A nanobody against a Luteolibacter protein

One serine on a strand of the target hydrogen-bonds through its backbone to two binder residues at once. That target is a nucleotide-diphospho-sugar transferase domain-containing protein from Luteolibacter, and the binder is a nanobody. Every structure and binding effect here is computed, and none is measured.

Target sequence: MKVFCCFTPAHEILFSGYFQPSLPSDFEVRSTLLDLKGAGDFYSKEFMECIRRKIDLIVRSMEENDGQVILWSDVDIIYLESTAADLKAIYEASGKEVLFQAEGPKTTEVNTGFIVCRASPAMADFFREVGARLAADPGKNEQAVVNDMLREGAKVSWGTLPLEYYARTHGWPAPDNIRIYHANYTAGKDGIGQKIQQFREMRAIRRYGMVAKLWFGLGKVPKKLKRIAGR

Starting nanobody: DVQLQESGGGSVQAGGSLTLSCTASGLTAKKMQQGWYRQAPGKERELIATIYNTRNLAYKDSVQGRFIITRDNTGDNTKSTVTLQMNRLKPEDTAVYYCNTSPMKNKTQTWGQGTRVTVSS

Predicted structure:
């Protein structure tokens, strides 16, 4: 299964240090480096350009891979117990044209950082409309636009992935059985550093999960594990 | 140590094609990320394409669809050859192109000497 993503030079550390090394071997990765200065400009113009290029790349991935099941993935995601075969099986069993990551367990909102679909003219038209609406309303990001379109009654059948396709907005700490971790929430400054910290925390929980379960049950935590888990 | 040997480059008219080749040699050459950077006069060196294996590719958006990076690790654990096929070349593609290798973990990079590509109108 092909997975499509993009990143800016500022986000290269997420791509090369975390996203790419975590990917199962049955994915075919197709990445685009955007020629944008992400970290130096907080103005809406550069933000809107990143979003526009993401949508253009999603549309292009549909047009070039018609009939294939493809994945869009943001690069602030690490893959844990996920394979392309498992994701494809979940997608095919849904009977839907597209599955989005859920934004949370108690909301109907979708997250656009993780999208699995069969490429088709209808799916390309859906995302082309997202692009058109972004151009008309610079106050919205692509996730807000997609959720608006879904509430209005999308012309494509859609659903959400199981909560094992996990995002920070689902809650913390994460359950043991997650398949991906999407660091989709940060607060304040140094958003990239916070995402890296979240990935380190997730790796520590996964590595020491059995020890941590025994530790929480016995009320003892080695200082070494606390430093790993809290960083 | 990884050693790099570059070949290809030269002058071509706009719309033409060129192929760059880079062979990495050394004990860990097969385990390295390999890529191509370029530097135009008065500009900073920029990443053009990178490959870890045939399934993990990245391209700069301005070259995506025109440039094709491939890697051949045939037979020998101490050699890796990366080819950059450059199609539909534009005057803006004029630069010195550098082959690069790095371990995925520590980002210690090894650079080629550079290969000039000139695209005329």
């Amino acid at each position: 299964m092909k997975v499509f993503c993009c990143f800016t030079p500022a986000h290269e550390i997420l791509f090369s240090g975390y996203f790419q090394p975590s990917l199962p071997s049955d994915f075919e990765v197709r990445s685009t480096l955007l020629d944008l200065k992400g970290a130096g400009d907080f103005y809406s113009k550069e933000f809107m350009e990143c979003i526009r290029r993401k949508i253009d790349l999603i549309v292009r991935s549909m047009e070039e891979n018609d009939g294939q099941v493809i994945l869009w993935s943001d690069v602030d995601i690490i893959y844990l117990e996920s394979t392309a075969a498992d994701l494809k099986a979940i997608y095919e069993a849904s009977g839907k044209e597209v599955l989005f990551q859920a934004e949370g367990p108690k909301t109907t909102e979708v997250n656009t950082g993780f999208i699995v679909c069969r490429a088709s003219p209808a799916m390309a038209d859906f995302f082309r409309e997202v692009g058109a609406r972004l151009a008309a309303d610079p106050g919205k990001n692509e996730q807000a636009v997609v959720n608006d379109m879904l509430r209005e009654g999308a012309k494509v059948s859609w659903g959400t992935l199981p909560l094992e396709y996990y995002a920070r907005t689902h809650g913390w700490p994460a359950p043991d059985n997650i398949r991906i971790y999407h660091a989709n929430y940060t607060a304040g400054k140094d958003g990239i550093g916070q995402k890296i910290q979240q990935f380190r925390e997730m790796r520590a929980i996964r590595r020491y999960g059995m020890v941590a379960k025994l530790w929480f049950g016995l009320g003892k935590v080695p200082k070494k594990l606390k430093r790993i888990a809290g960083r | 140590d990884v050693q790099l040997q570059e070949s290809g480059g030269g002058s071509v008219q706009a719309g033409g094609s060129l192929t760059l080749s880079c062979t990495a040699s050394g004990l860990t050459a097969k385990k390295m990320q390999q890529g191509w950077y370029r530097q135009a006069p008065g500009k900073e060196r920029e990443l053009i394409a990178t490959i870890y294996n045939t399934r993990n590719l990245a391209y700069k958006d301005s070259v995506q669809g025109r440039f094709i990076i491939t890697r051949d690790n045939t037979g020998d654990n101490t050699k890796s050859t990366v080819t950059l096929q450059m199609n539909r070349l534009k005057p803006e593609d004029t630069a010195v192109y550098y082959c690069n290798t790095s371990p995925m973990k520590n980002k210690t990079q090894t650079w080629g000497q550079g290969t000039r590509v000139t695209v005329s109108s």

Numbering is sequential along each chain, with no antibody scheme. The serine is target Ser31, in a stretch from Val29 to Leu33 that pairs with the binder's CDR2 loop. Binder framework residues Lys60 and Asp61 form salt bridges with target Asp35 and Arg53, respectively. Each mutant is made from the current lead, initially this design, and compared with it.

Q: In CDR2, Asn56 rests against target Val29, and Tyr59 shares backbone hydrogen bonds with target Ser31 and Leu33. Is it true that N56Q with Y59M would leave binding unaffected?

A: No, binding is predicted to drop. The mutant cannot be placed reliably, so its contacts offer no explanation.

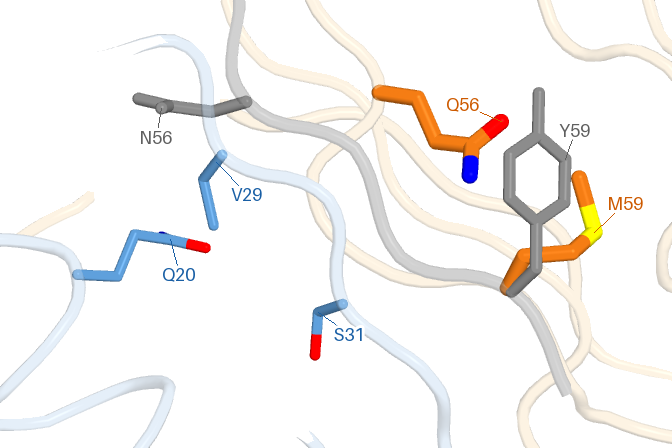
N56Q and Y59M near target Gln20, Val29 and Ser31, with old side chains gray, new ones orange and target residues blue. These views use one predicted model apiece and draw its polar contacts as dashes; the text follows the consensus of the predictions, so the two can differ.

Q: Binder Arg55 touches target Glu28 and hydrogen-bonds to the backbone of target Ser25 and Val29, while binder Leu57 pairs with Ser31. Does R55K with L57F sacrifice binding strength?

A: Yes, predicted strength is sacrificed, and the pose becomes uncertain. Lysine keeps the charge but perhaps cannot replace arginine's broad hydrogen-bonding tip; phenylalanine could equally be responsible.

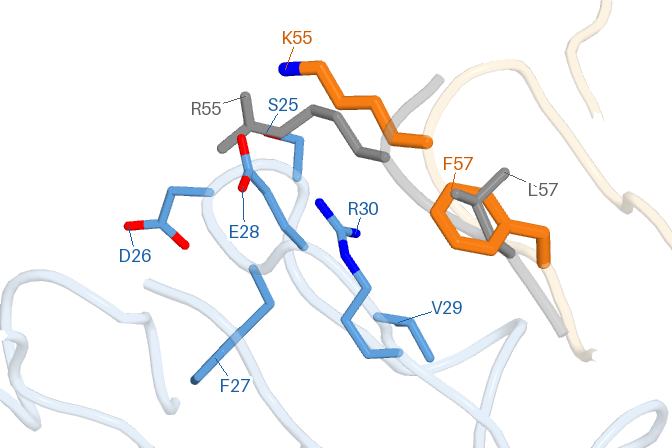
R55K and L57F beside target Ser25 through Arg30.

Q: Thr54 in CDR2 grazes target Arg30, and Tyr59 pairs with the target strand. What is the verdict on T54S with Y59K?

A: Detrimental, by prediction. No dependable pose emerges, and neither replacement can be singled out.

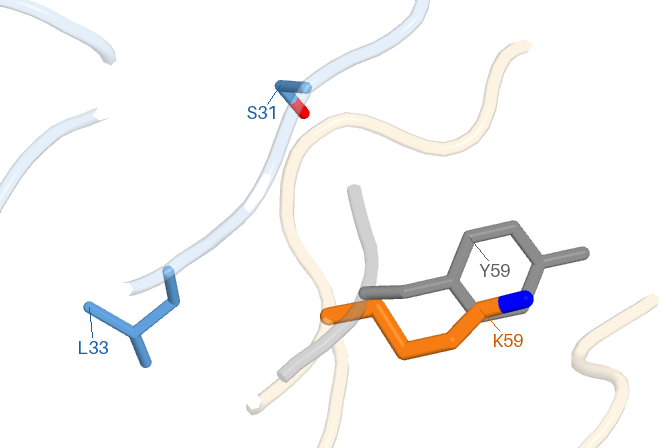
Y59K with target Ser31 and Leu33.

Q: In CDR2, Tyr52 only brushes target Gln20, as Thr54 does target Arg30. Would Y52A with T54I leave binding unaffected?

A: Yes, predicted binding is essentially unaffected, and the lead stays. Ala52 has no lasting contact, Ile54 still grazes Arg30, and binder Ala58 now meets target Ser31. Such marginal side chains probably have little to lose.

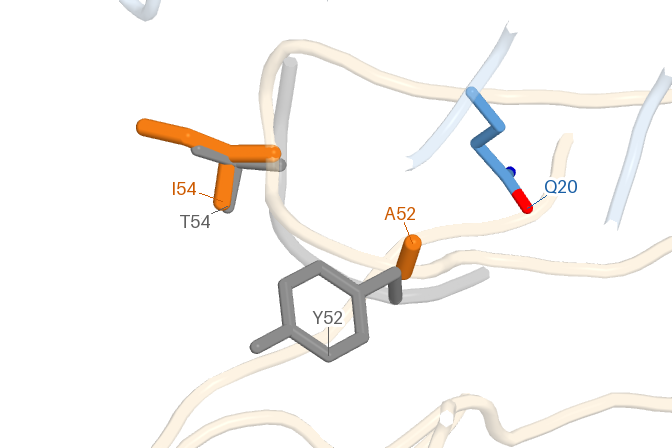
Y52A and T54I with target Gln20.

Q: Does N56K with Y59I, at the binder positions facing target Val29 and Ser31, sacrifice strength?

A: Yes, in the model, and no clear placement results. Backbone bonds need no particular side chain, but tyrosine may help hold the binder's strand in shape.

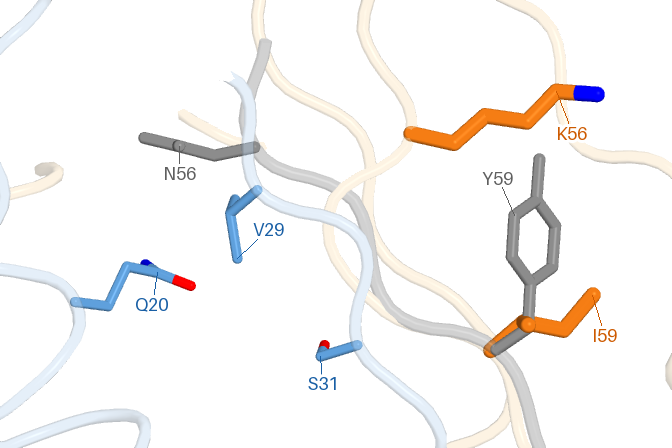
N56K and Y59I near target Gln20, Val29 and Ser31.

Q: Binder Leu57 and Tyr59 both hydrogen-bond to target Ser31. What is the verdict on L57F with Y59R?

A: It is predicted to be detrimental, with the pose unresolved. Changing two strand residues together may disturb their pairing.

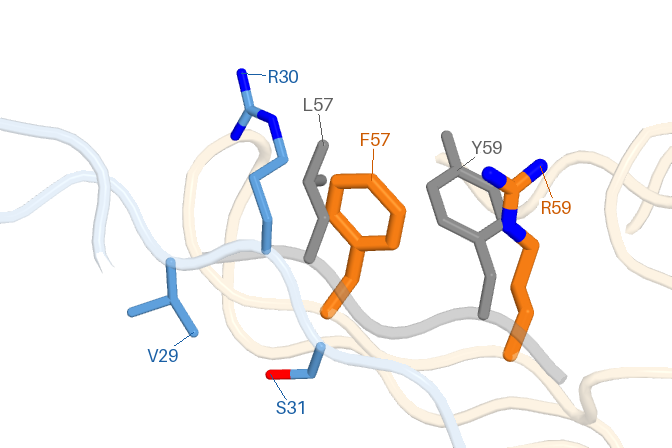
L57F and Y59R beside target Val29, Arg30 and Ser31.

Q: Gln34 in CDR1 has no steady target contact, and binder Thr54 skims target Arg30. Is it true that Q34L with T54R would leave binding unaffected?

A: No, predicted binding rises greatly, and this mutant becomes the current lead. Leu34 still has no steady contact, and Arg54 only skims Arg30. Elsewhere, binder Ala58 meets target Ser31, and Pro103 in CDR3 touches target Glu12 and makes a backbone hydrogen bond to target Ser16. Binder Gln64 loses its bond to target Thr32. The effect looks indirect, perhaps through loop positioning, and cannot be assigned to either replacement.

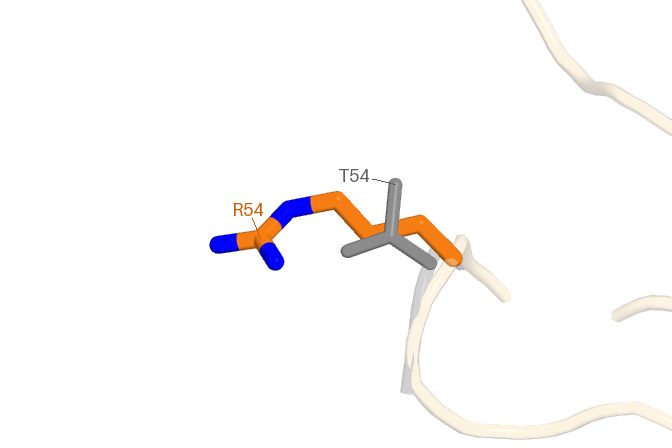
T54R, with no target residue close enough to draw.

Q: Binder Ala58 nestles against target Phe7, Phe15 and Ser31, while Met104 in CDR3 grazes target Ile13. Does A58V with M104L sacrifice strength?

A: Yes, computed strength falls. Val58 keeps those neighbours and Leu104 meets target Glu12, but the pose shifts. Binder Tyr37 loses its hydrogen bond to Glu12, and binder Leu47 leaves Phe7 and Glu12. Valine may be too bulky here.

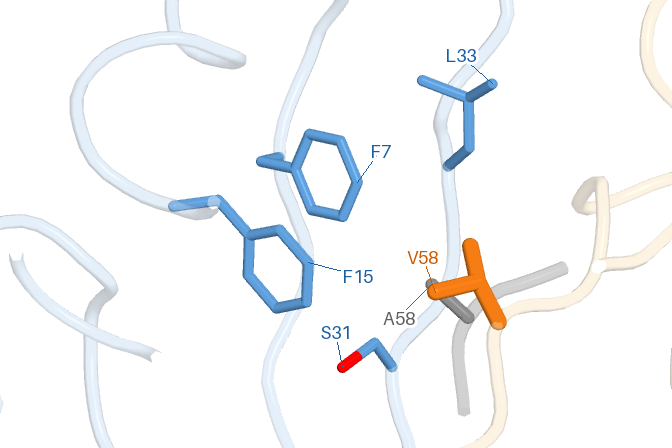
A58V among target Phe7, Phe15, Ser31 and Leu33.

Q: Binder Arg55 lies along target Glu28 and Val29, and binder Pro103 contacts target Glu12, Ile13 and Ser16. What is the verdict on R55K with P103F?

A: Strongly detrimental, the prediction says, with no trustworthy pose. A large aromatic ring might not fit where proline meets the helix, though R55K is also suspect.

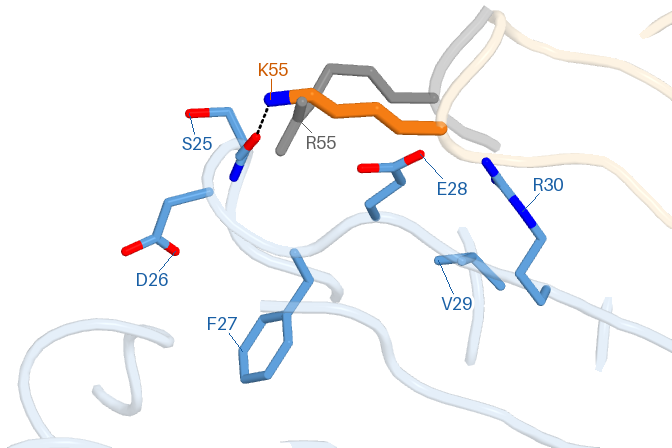
R55K alongside target Ser25 through Arg30.

Q: Lys105 in CDR3 sits against the like-charged target Arg200, and binder Arg55 against target Glu28. Would R55N with K105Q leave binding unaffected?

A: No, binding is expected to drop. Gln105 removes the repulsion and hydrogen-bonds to target Tyr18. Asn55 makes backbone bonds with target Val29 and Arg30 but leaves Glu28. Losing a positive charge beside that acid may outweigh the gains.

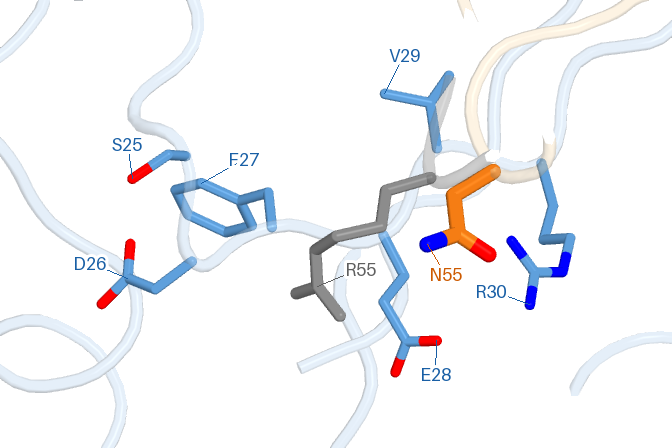
R55N near target Glu28, Val29 and Arg30.

Q: Binder Arg55 and Tyr59 pair with opposite ends of the target's Val29 to Leu33 stretch. Does R55N with Y59N sacrifice strength?

A: Yes, modelled strength declines. Yet both asparagines keep the backbone bonds, and Asn55 still touches target Glu28. The contacts do not explain the loss, which suggests that side chains matter beyond the pairing.

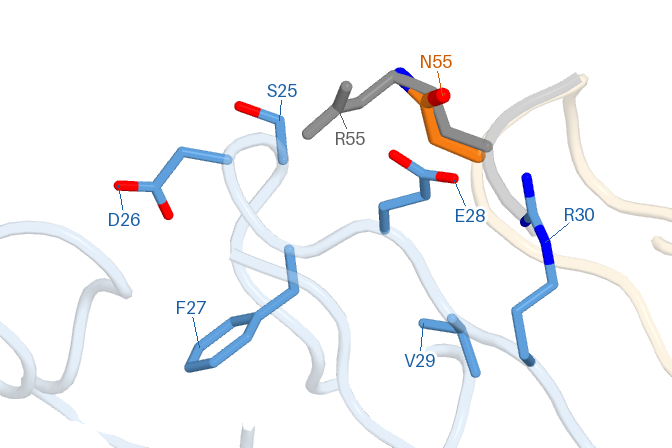
R55N facing target Ser25 through Arg30.

Q: Binder Leu57 pairs with target Ser31, and binder Met104 lightly touches target Ile13. What is the verdict on L57M with M104L?

A: Detrimental, as computed. Met57 loses the backbone bond and only brushes target Gln20, Val29 and Ser31, while Leu104 grazes target Glu12. Binder Pro103 loses its bond to target Ser16. New hydrogen bonds from binder Gln64 and Ser102 apparently fail to compensate.

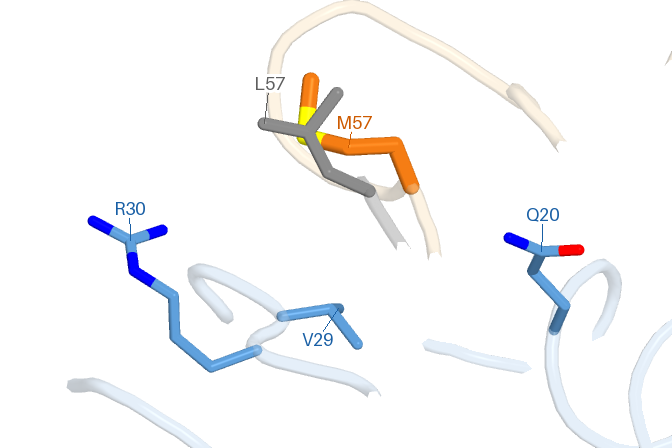
L57M near target Gln20, Val29 and Arg30.

Q: Binder Ala58 faces target Phe7 and Phe15, next to the strand-pairing Tyr59. Is it true that A58D with Y59L would leave binding unaffected?

A: No, predicted binding drops sharply, and the placement is unreliable. Burying a carboxylate against two aromatic rings is probably costly, though Y59L may contribute.

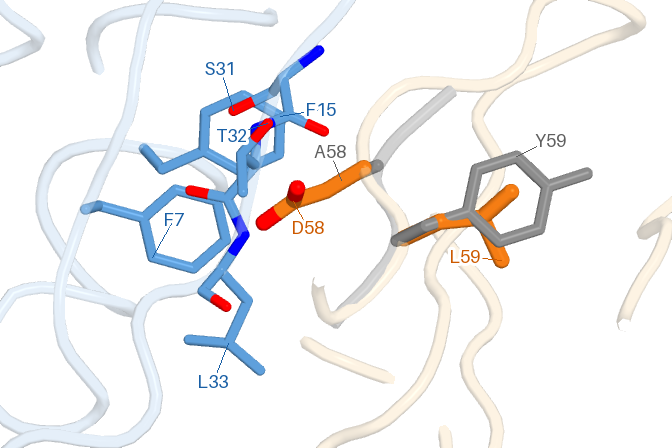
A58D and Y59L laid onto the lead's pose, near target Phe7, Phe15, Ser31 and Leu33.

Q: Binder Tyr52 now rests against target Gln20, and binder Pro103 against target Glu12 and Ile13. Does Y52G with P103D sacrifice strength?

A: Yes, a great deal of predicted strength. Neither new residue holds a contact, the pose shifts, and binder Tyr37 and Leu47 let go of Glu12. Aspartate may be repelled by that glutamate, and glycine may loosen CDR2.

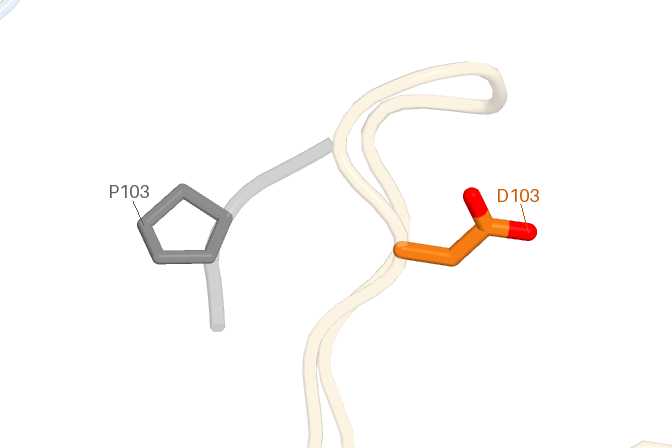
P103D, with the old binder laid onto the new pose and no target residue close enough to draw.

Q: Binder Asn56 touches target Gln20 and Val29, and binder Pro103 bonds to target Ser16. What is the verdict on N56D with P103V?

A: Severely detrimental in the model, with no settled pose. CDR3 may need proline's rigidity, or an acid may suit position 56 poorly.

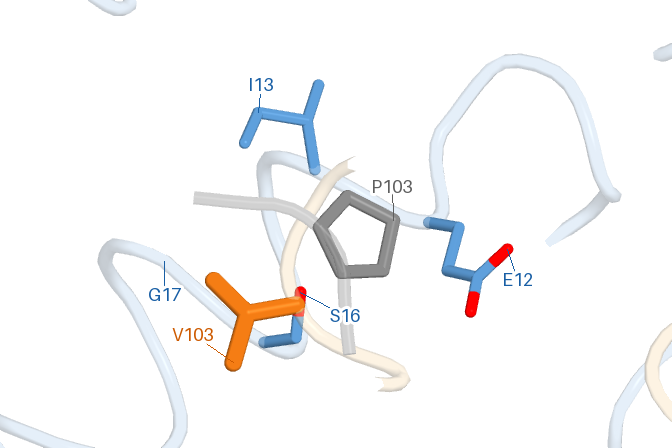
P103V laid onto the lead's pose, beside target Glu12, Ile13, Ser16 and Gly17.

Q: Binder Asn56 lies against target Gln20 and Val29, and binder Leu57 pairs with target Ser31. Would N56R with L57W leave binding unaffected?

A: No, predicted binding rises greatly, making this the current lead. Arg56 hydrogen-bonds to the backbone of target Gln20, Leu23, Pro24 and Phe27, and also to the Gln20 side chain. Trp57 pairs with both Val29 and Ser31 and leans on target Arg30. Arginine's long reach and several hydrogen-bond donors probably suit the carbonyls of this loop, while tryptophan's flat face suits Arg30. Their separate contributions are unknown.

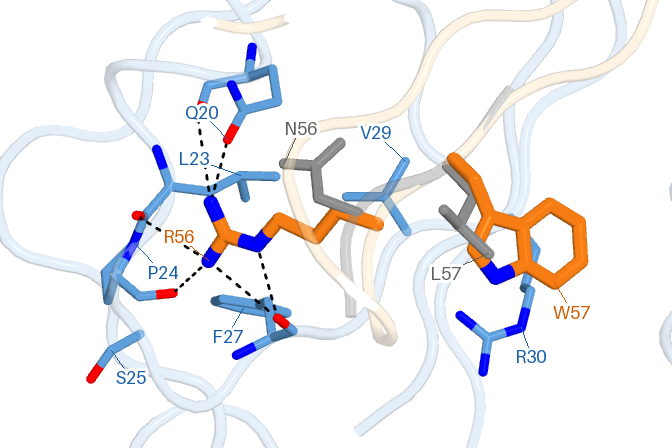
N56R and L57W with target Gln20, Leu23, Pro24, Phe27, Val29 and Arg30.

This mutant is the overall best, carrying Q34L, T54R, N56R and L57W. It is predicted to bind far better than the start, with a confidently modelled interface.

Final nanobody: DVQLQESGGGSVQAGGSLTLSCTASGLTAKKMQLGWYRQAPGKERELIATIYNRRRWAYKDSVQGRFIITRDNTGDNTKSTVTLQMNRLKPEDTAVYYCNTSPMKNKTQTWGQGTRVTVSS

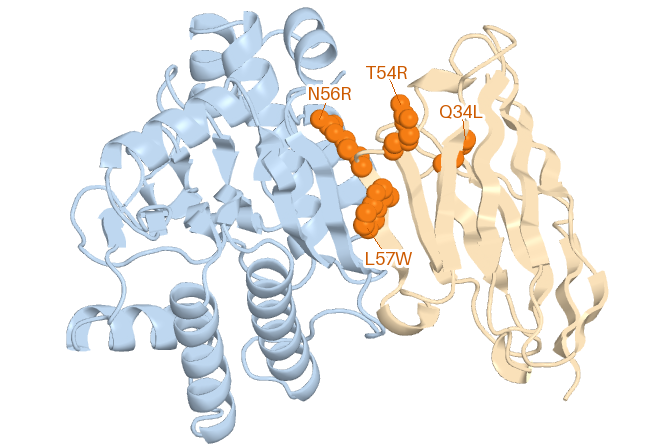
The final complex, with the target pale blue, the binder pale orange and side chains that differ from the start as orange spheres.

What does this target want? With the caution that replacements always come in pairs, the predictions favor backbone pairing of binder positions 55, 57 and 59 with target Val29 to Leu33. They favor arginine at 55 beside target Glu28, arginine at 56 reaching the target's loop backbone, tryptophan at 57, a small alanine at 58 against target Phe7 and Phe15, and tyrosine at 59. Binder Pro103, Tyr37 and Leu47 hold the helix around target Glu12, while binder Lys60 and Asp61 supply salt bridges. Leu34 and Arg54 are favored together despite scant direct contact. The predictions argue against bulk or charge at 58, acids at 56 or 103, and giving up Arg55, Tyr59 or Pro103.